# Nanobody design against an ImmA/IrrE family metallo-endopeptidase

The target is an ImmA/IrrE family metallo-endopeptidase from Nocardiaceae, possibly a single domain of the full protein. Its binding site spans helices and loops in the C-terminal half of the sequence, mixing aromatic and aliphatic side chains with polar and charged ones.

Target sequence: MRAAWTTDGIYLDRALGQAARRCALTHEIVHLERGPVPRNPVLAAAEERIVADIAARRLIPLRSLLDAFMWAKPTNHHDLADELWVDVPTLRIRLSGLDRHEVAELNRAIDRRWPWHID

Starting binder, a 115-residue nanobody (VHH): EVQLVESGGGLVQAGESLRLSCAASGSIALYNPIGWYRQPPGKQREGVAAINSSGITEYAESVKGRFAISKANAKNTVYLQMNSLRPEDTAVYYCKVKLGFFQYWGQGTQVTVSS

Predicted complex (target, then binder):
Amino acid sequence: MRAAWTTDGIYLDRALGQAARRCALTHEIVHLERGPVPRNPVLAAAEERIVADIAARRLIPLRSLLDAFMWAKPTNHHDLADELWVDVPTLRIRLSGLDRHEVAELNRAIDRRWPWHID
Amino acid sequence: EVQLVESGGGLVQAGESLRLSCAASGSIALYNPIGWYRQPPGKQREGVAAINSSGITEYAESVKGRFAISKANAKNTVYLQMNSLRPEDTAVYYCKVKLGFFQYWGQGTQVTVSS
């Protein structure tokens, strides 16, 4: 477990780097906001997925993602995650959760600025 | 993480057709452009065809009029229709997608055209 909410506060795994600590803290705050996790394992797994998606969206607004591509021009997940100050797992959740509107906005911005050519 | 799987390669005679498929594990509409590349025996990898998010296509001169790229967003798949195949089209064909400046490559599918 990377983090836990207890009666004494939030405990984070001491081995985590700064970006991972930020992600773990946000994840636990979202749990607190949503209330107790269901006891049923299937429902608990579904709740964890919802929490992870909300946390990733909070950490990586669409504007931040667009700005990272436009300014940093990252070529891999690690560089993009560093630019966004998140860990790679959080970035992957955010990218997999992009909706059609968000994808269209990203594609239009990239097409306008960097028209593509076949090599 | 995006994974790409090419299929549809094989051995055919000159003049025949093949359709290659590239199935992606992530949303294909995010990736711009999506392209097919090929590596002929003993040669460098070269671009074949590409399609952007607006549906605009580009082709290498050597394949114009014979090859057609298309995509099916609902199936998360890109196709390369290859008609009037020539022995010179023999190569390993690779699918590539981009997310901004981030590039993902498939493992490739062999196409062999005998005379």
């Amino acid at each position: 477990m990377r983090a836990a909410w207890t009666t004494d506060g939030i405990y984070l795994d001491r081995a985590l780097g700064q970006a991972a600590r930020r992600c773990a803290l946000t994840h636990e705050i979202v749990h607190l906001e949503r209330g107790p996790v269901p006891r049923n394992p299937v429902l608990a797994a579904a709740e964890e997925r919802i929490v992870a998606d909300i946390a990733a969206r909070r950490l990586i607004p669409l504007r931040s993602l667009l700005d990272a591509f436009m300014w940093a021009k990252p070529t891999n997940h690690h560089d993009l995650a560093d630019e966004l100050w998140v860990d790679v797992p959080t970035l992957r959740i955010r990218l997999s959760g992009l909706d059609r509107h968000e994808v269209a906005e990203l594609n239009r911005a990239i097409d306008r600025r960097w028209p593509w050519h076949i090599d | 993480e995006v994974q790409l799987v090419e299929s549809g390669g094989g051995l055919v005679q000159a003049g025949e057709s093949l359709r290659l498929s590239c199935a992606a594990s992530g949303s294909i509409a995010l990736y711009n452009p999506i392209g097919w590349y090929r590596q002929p025996p003993g040669k460098q990898r070269e671009g074949v065809a590409a399609i952007n998010s607006s549906g605009i296509t580009e082709y290498a001169e050597s394949v114009k009029g014979r090859f057609a790229i298309s995509k099916a967003n609902a199936k998360n798949t890109v196709y390369l229709q290859m008609n009037s195949l020539r022995p010179e089209d023999t190569a390993v064909y690779y699918c590539k997608v981009k997310l901004g400046f981030f590039q993902y490559w498939g493992q490739g599918t062999q196409v062999t055209v005998s005379s």

Numbering is sequential along each chain and follows no antibody scheme. All structures and outcomes here are computed, not measured. Each design is made from, and compared with, the best one so far, called the baseline.

## Ser53→Leu and Tyr104→Asn

With Ser53→Leu in CDR2 and Tyr104→Asn in CDR3, the binder's predicted grip on the target is looser than before. In the starting design, Ser53 rests against target Asn107, while Tyr104 packs against target His77 and hydrogen-bonds to it.

Leucine puts nonpolar bulk beside a polar residue, and asparagine lacks tyrosine's ring and reach. Either could contribute, but the variant cannot be placed reliably on the target. The starting design remains the baseline.

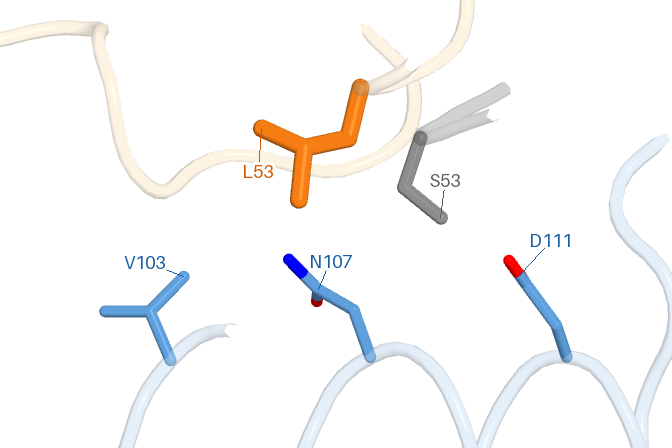
Ser53→Leu near target Val103, Asn107 and Asp111, with the old side chain in gray, the new one in orange and target residues in blue. These views use one predicted model apiece and draw its polar contacts as dashes; the description keeps to bonds found in a majority of the models.

## Tyr104→Arg

Under Tyr104→Arg alone, interaction with the target is expected to be essentially unaffected. The packing and hydrogen bond with target His77 disappear, and arginine finds no lasting partner. The tyrosine's contacts therefore appear dispensable, but the replacement brings no gain and is not kept.

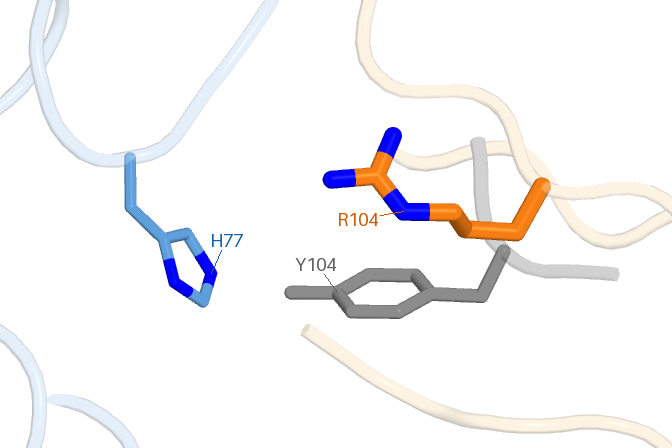
Tyr104→Arg beside target His77.

## Pro33→Glu and Leu99→Phe

Bearing Pro33→Glu in CDR1 and Leu99→Phe in CDR3, the nanobody is predicted to bind with about the same strength. Glutamate lies against target Trp116, as proline does. Leu99 contacts target Phe69, and the larger phenylalanine also reaches target Leu95, Leu98 and Leu106.

Elsewhere, binder Phe101 gains contact with target Phe69, while binder Asn32 loses its hydrogen bond to target Asp111. The added hydrophobic packing may be offset by that loss or by giving up proline's rigidity. Neither replacement is carried forward.

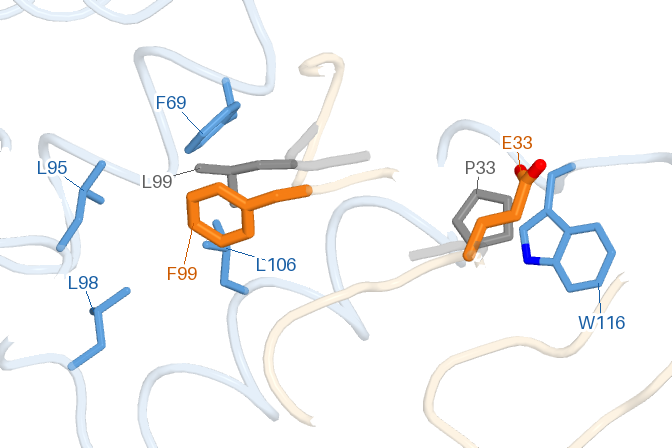
Leu99→Phe and Pro33→Glu with target Phe69, Leu95, Leu98, Leu106 and Trp116.

## Phe101→Gln and Phe102→Leu

For the CDR3 pair Phe101→Gln and Phe102→Leu, modelled binding strength seems level with the baseline. Phe101 contacts target Lys73 and Trp114, of which glutamine retains only Lys73. Phe102 lies along target Thr75, Asn76 and His77, and leucine exchanges the His77 contact for target Phe69.

A loss at one position could mask a gain at the other, although this design cannot separate them. The baseline is unchanged.

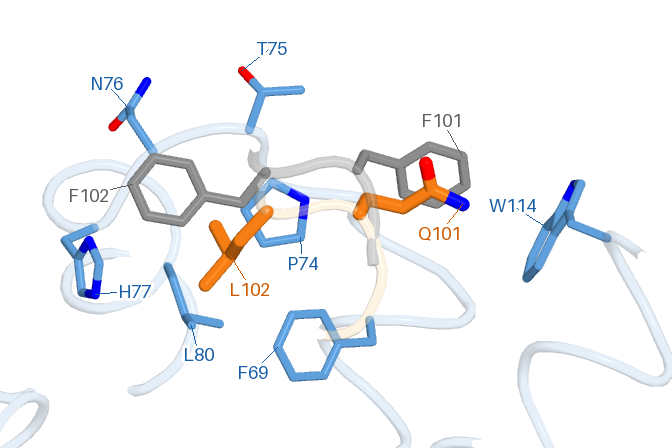
Phe101→Gln and Phe102→Leu among target residues including Phe69, Thr75, Asn76, His77 and Trp114.

## Asn32→Ile

The Asn32→Ile variant's computed grip is neither clearly tighter nor looser than before. Isoleucine cannot make this CDR1 position's hydrogen bond to target Asp111, and it only grazes target Val103 and Asn107. Target Trp116 meanwhile gains contact with binder framework residue Tyr37 and loses it with binder Glu58.

The hydrogen bond seems inessential, or else the rearrangement compensates for it. Asn32 stays.

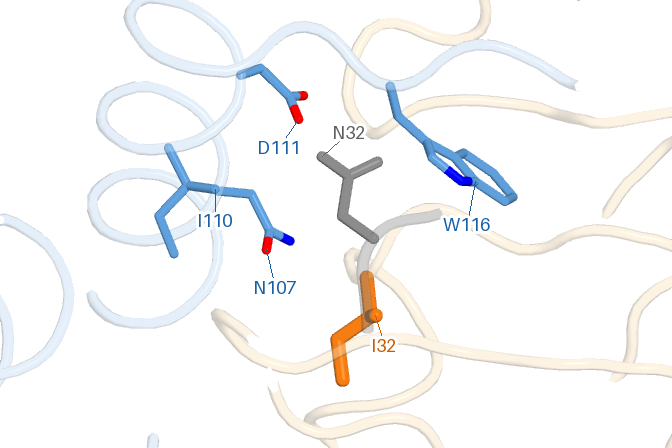
Asn32→Ile with target Asn107, Ile110, Asp111 and Trp116.

## Ser53→Ile and Phe102→Tyr

Under Ser53→Ile and Phe102→Tyr, interaction with the target is predicted to be disfavoured. The original residues meet target Asn107 and the target's Thr75 to His77 stretch, respectively, and no dependable structure shows what the new ones do.

Both designs with a larger hydrophobic residue at position 53 fare worse, which hints at a preference for something small or polar. Neither isolates that change, however, and tyrosine's added hydroxyl may also be hard to accommodate. The pair is dropped.

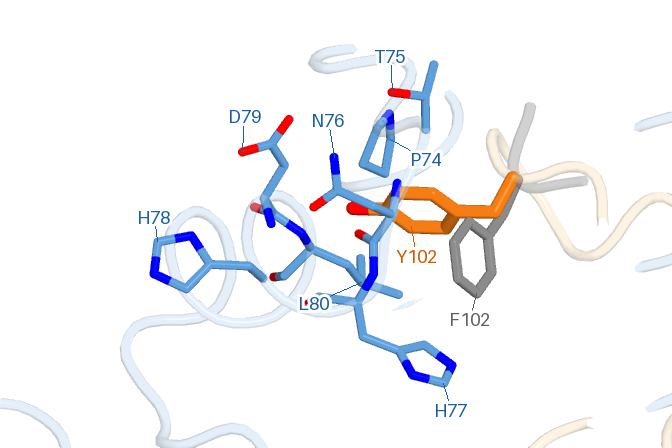
Phe102→Tyr laid onto the baseline's pose, with target residues Pro74 through Leu80.

## Phe102→Met

Bearing Phe102→Met, the nanobody is predicted to bind the target more strongly. Methionine keeps the contacts with target Thr75, Asn76 and His77 and adds target Phe69 and Leu80, although binder Leu30 loses touch with target Val103.

A flexible, unbranched side chain can probably reach hydrophobic surface that a rigid ring misses. This design becomes the baseline.

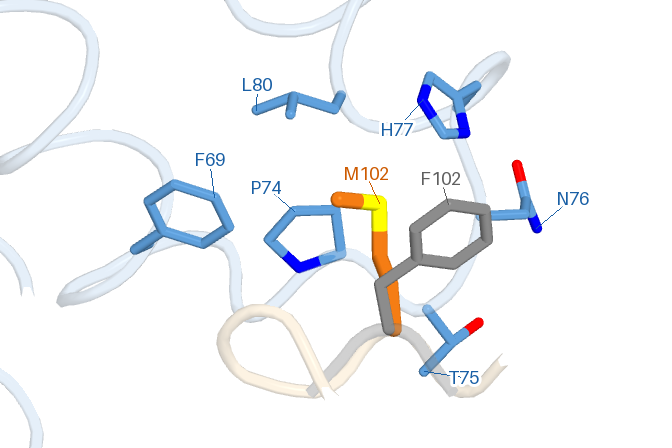
Phe102→Met with target Phe69, Pro74, Thr75, Asn76, His77 and Leu80.

## Ile56→Gly and Leu99→Lys

With Ile56→Gly in CDR2 and Leu99→Lys in CDR3, computed binding strength seems far lower than for the baseline. Before the change, Ile56 only brushes target Trp116, whereas Leu99 sits against target Phe69 and Leu95. The variant's position on the target is uncertain.

Burying lysine's charge among nonpolar residues is a plausible cost, though glycine could also loosen CDR2. Neither replacement is kept.

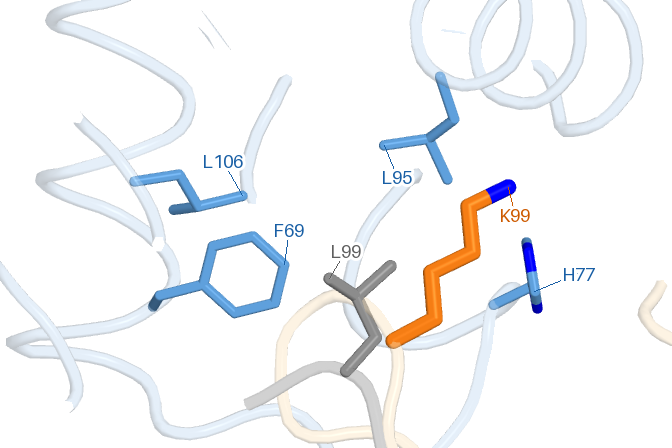
Leu99→Lys laid onto the baseline's pose, with target Phe69, His77, Leu95 and Leu106.

## Asn32→Tyr and Gly100→Val

The variant carrying Asn32→Tyr and Gly100→Val has a much looser predicted grip than the baseline. Asn32 hydrogen-bonds to target Asp111, and Gly100 in CDR3 lightly touches target Phe69 and Ile110. Contacts for their replacements cannot be assigned with confidence.

Both changes add bulk and may crowd the interface. Valine also restricts backbone shapes available to glycine, which could distort the loop. The baseline stands.

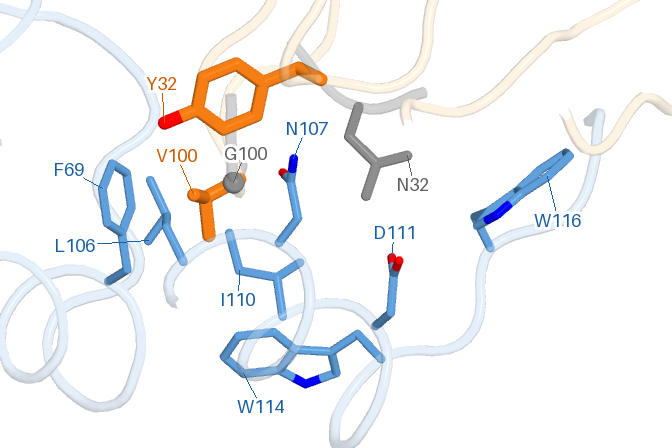
Asn32→Tyr and Gly100→Val laid onto the baseline's pose, near target Phe69, Asn107, Ile110, Asp111 and Trp116.

## Asn52→Lys

Under Asn52→Lys in CDR2, interaction with the target is expected to be favoured. Asparagine packs against target Trp116, while lysine only skims it in this model. Binder Glu58 gains a hydrogen bond to target His117, and binder Leu99 loses contact with target Leu95.

Lysine's own contacts do not explain the improvement, which may arise indirectly through Glu58. Lys52 joins Met102 in the baseline.

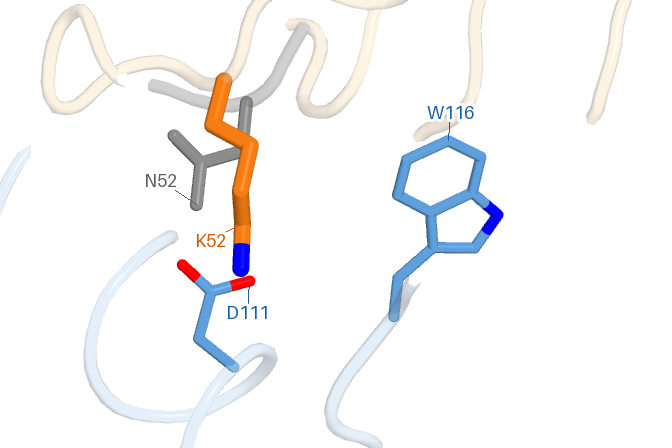
Asn52→Lys with target Asp111 and Trp116.

## Phe101→Ala

Bearing Phe101→Ala, the nanobody is modelled as binding less strongly. Alanine still touches target Lys73 but no longer packs against target Trp114. The hydrogen bond from binder Glu58 to target His117 also goes, as does the contact between binder Met102 and target Leu80, while binder Leu99 picks up target Ile110.

The ring may help seat the wider interface. Glutamine also gives up Trp114, in a paired design with no net penalty, so that contact alone may not account for the decline. Phe101 is retained.

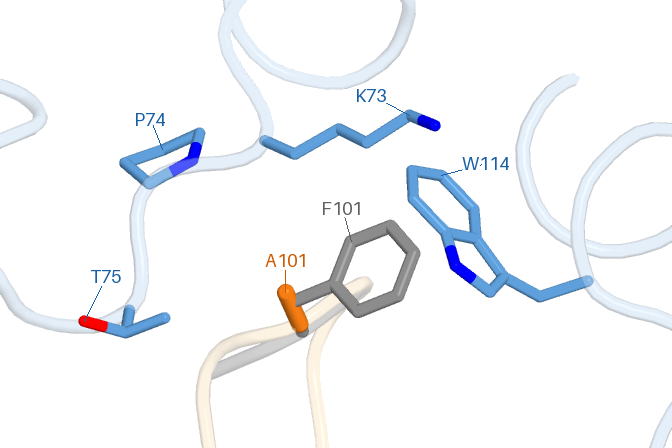
Phe101→Ala with target Lys73, Pro74, Thr75 and Trp114.

## Lys52→Tyr and Leu99→Asp

For Lys52→Tyr with Leu99→Asp, predicted binding strength seems far below that of the baseline. Beforehand, Lys52 lies at the edge of target Trp116 and Leu99 rests on target Phe69. Afterwards, no trustworthy arrangement of the complex emerges.

Aspartate, like lysine earlier, brings a charge to a hydrophobic patch, suggesting that neither sign suits position 99. The design also removes the beneficial Lys52, so the loss cannot be assigned to one replacement. Both are discarded.

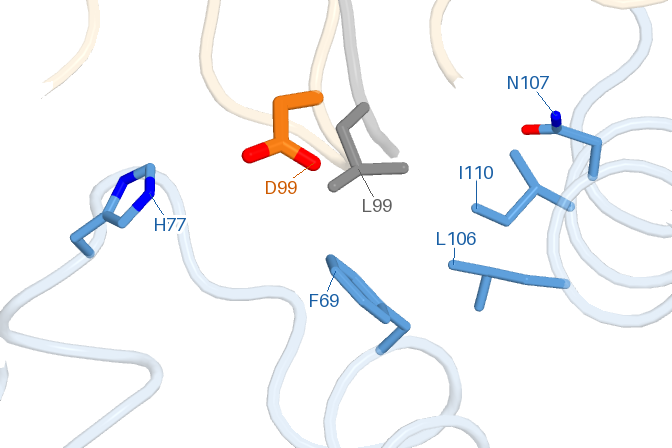
Leu99→Asp laid onto the baseline's pose, with target Phe69, His77, Leu106, Asn107 and Ile110.

## Leu99→Met

The Leu99→Met variant's modelled grip is far looser than before. Methionine contacts target Phe69 just as leucine does, and the visible loss is the hydrogen bond between binder Glu58 and target His117.

These contacts hardly explain so large a drop. Hydrophobic character alone appears insufficient at position 99, where side-chain shape or rigidity may matter too. Leucine stays.

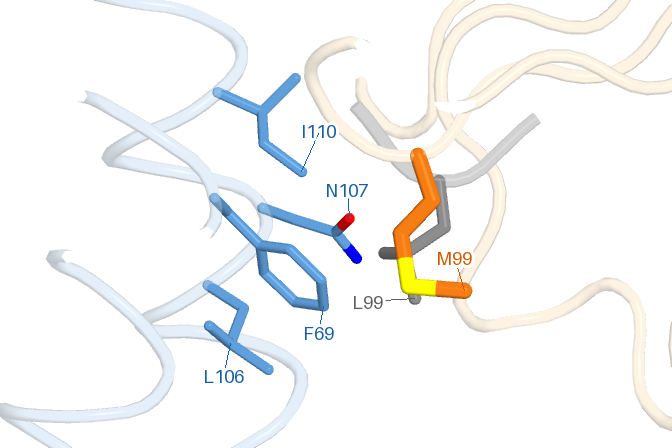
Leu99→Met with target Phe69, Leu106, Asn107 and Ile110.

## Phe101→Tyr

Under Phe101→Tyr, interaction with the target is predicted to be strongly disfavoured. Tyrosine preserves the packing against target Lys73 and Trp114 and even adds a hydrogen bond to Trp114, so the contacts offer no clear explanation.

One possibility is that stripping water from the hydroxyl costs more than the new bond returns. The baseline keeps phenylalanine.

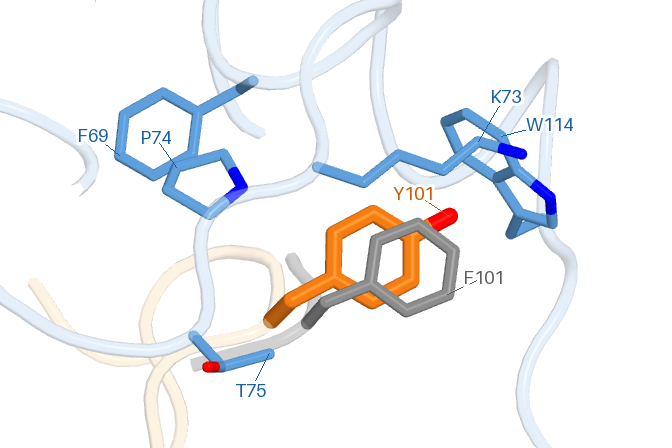
Phe101→Tyr with target Phe69, Lys73, Pro74, Thr75 and Trp114.

## Leu30→Ile and Lys98→Arg

Bearing Leu30→Ile in CDR1 and Lys98→Arg in CDR3, the nanobody is expected to bind more strongly. Leu30 contacts target Leu95 in the baseline, whereas isoleucine has no consistent partner. Lys98 merely brushes target Trp116, but arginine hydrogen-bonds to target Asn107 and forms a salt bridge with target Asp111.

Binder Tyr31, Pro33 and Ala50 gain packing against target Arg100, Asn107 and Ile118, respectively, while binder Leu99 leaves target Phe69. Arginine's broad guanidinium group suits neighbouring amide and carboxylate partners and is a plausible source of the gain, although neither replacement is tested alone. Both enter the baseline.

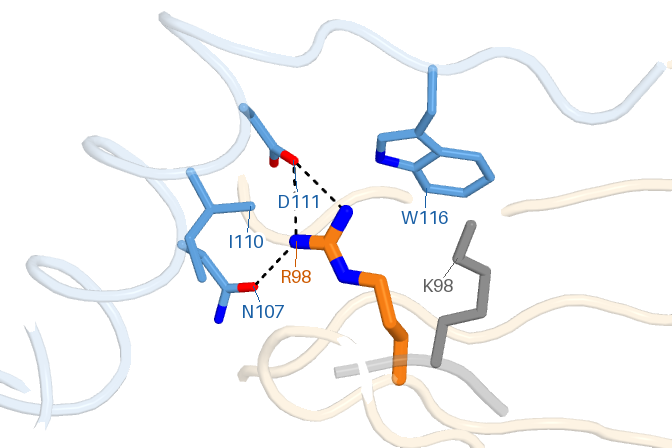
Lys98→Arg with target Asn107, Ile110, Asp111 and Trp116.

## Ile34→Leu and Phe101→Ala

With Ile34→Leu in CDR1 and Phe101→Ala in CDR3, computed binding strength seems much lower than for the baseline. Position 34 makes no persistent target contact with either side chain. Phe101 here packs against target Phe69, Lys73, Ile110 and Trp114, whereas alanine only grazes target Lys73, Pro74, Thr75 and Trp114.

The nanobody shifts, losing its Glu1 salt bridge to target Arg92 and its Tyr31 contact with target Arg100. Binder Asn32 moves its hydrogen bond from target Asn107 to Asp111 and packs against Asn107 instead, while binder Ile30 meets target Leu95. The decline agrees with that for Phe101→Ala alone, though Ile34→Leu may add to it. Neither is kept.

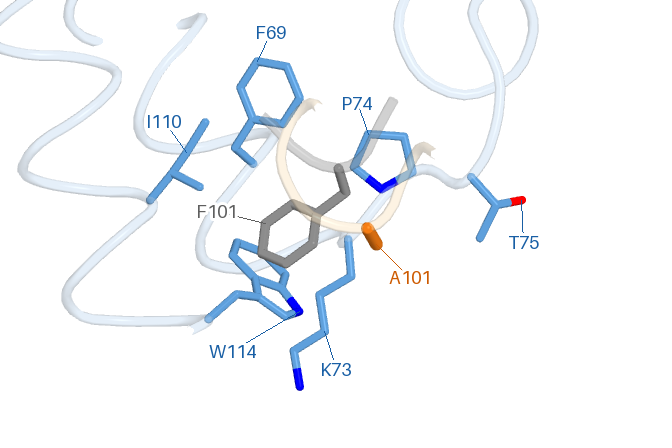
Phe101→Ala with target Phe69, Lys73, Pro74, Thr75, Ile110 and Trp114.

## Leu30→Ile, Asn52→Lys, Lys98→Arg and Phe102→Met together

The best design overall carries these four replacements. It is predicted to bind far better than the starting nanobody, with moderate confidence in the modelled interface.

Final sequence: EVQLVESGGGLVQAGESLRLSCAASGSIAIYNPIGWYRQPPGKQREGVAAIKSSGITEYAESVKGRFAISKANAKNTVYLQMNSLRPEDTAVYYCKVRLGFMQYWGQGTQVTVSS

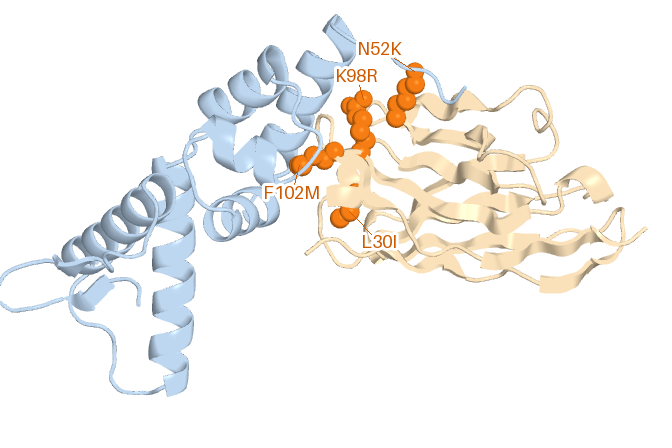
The whole final complex, with the target in pale blue, the binder in pale orange and the side chains that differ from the start as orange spheres.

## What this target wants from a binder

The predictions favour a CDR3 that combines hydrophobic packing with a charged anchor. Methionine at 102 reaches target Phe69 and Leu80 while lying along Thr75 to His77, and phenylalanine at 101 meets target Phe69, Lys73, Ile110 and Trp114. Leucine suits 99, where phenylalanine is also tolerated in a paired design. Arginine at 98, introduced together with Ile30, engages target Asn107 and Asp111.

CDR2 holds the target's C-terminal loop. Lysine is favoured at 52, and in the final model it packs against target Trp116 and hydrogen-bonds to its backbone. Binder Ala50 contacts target Trp116 and Ile118, and binder Glu58 hydrogen-bonds to target His117 and the Ile118 backbone. The polar contacts of binder Asn32 and Tyr104 appear less important.

The predictions argue most directly against alanine or tyrosine at 101 and methionine at 99. Paired designs also caution, less conclusively, against a charge at 99, larger hydrophobic residues at 53, and added bulk at 32 and 100 together. Overall, they favour a particular fit at each position, since extra contacts or a chemically similar side chain do not reliably help.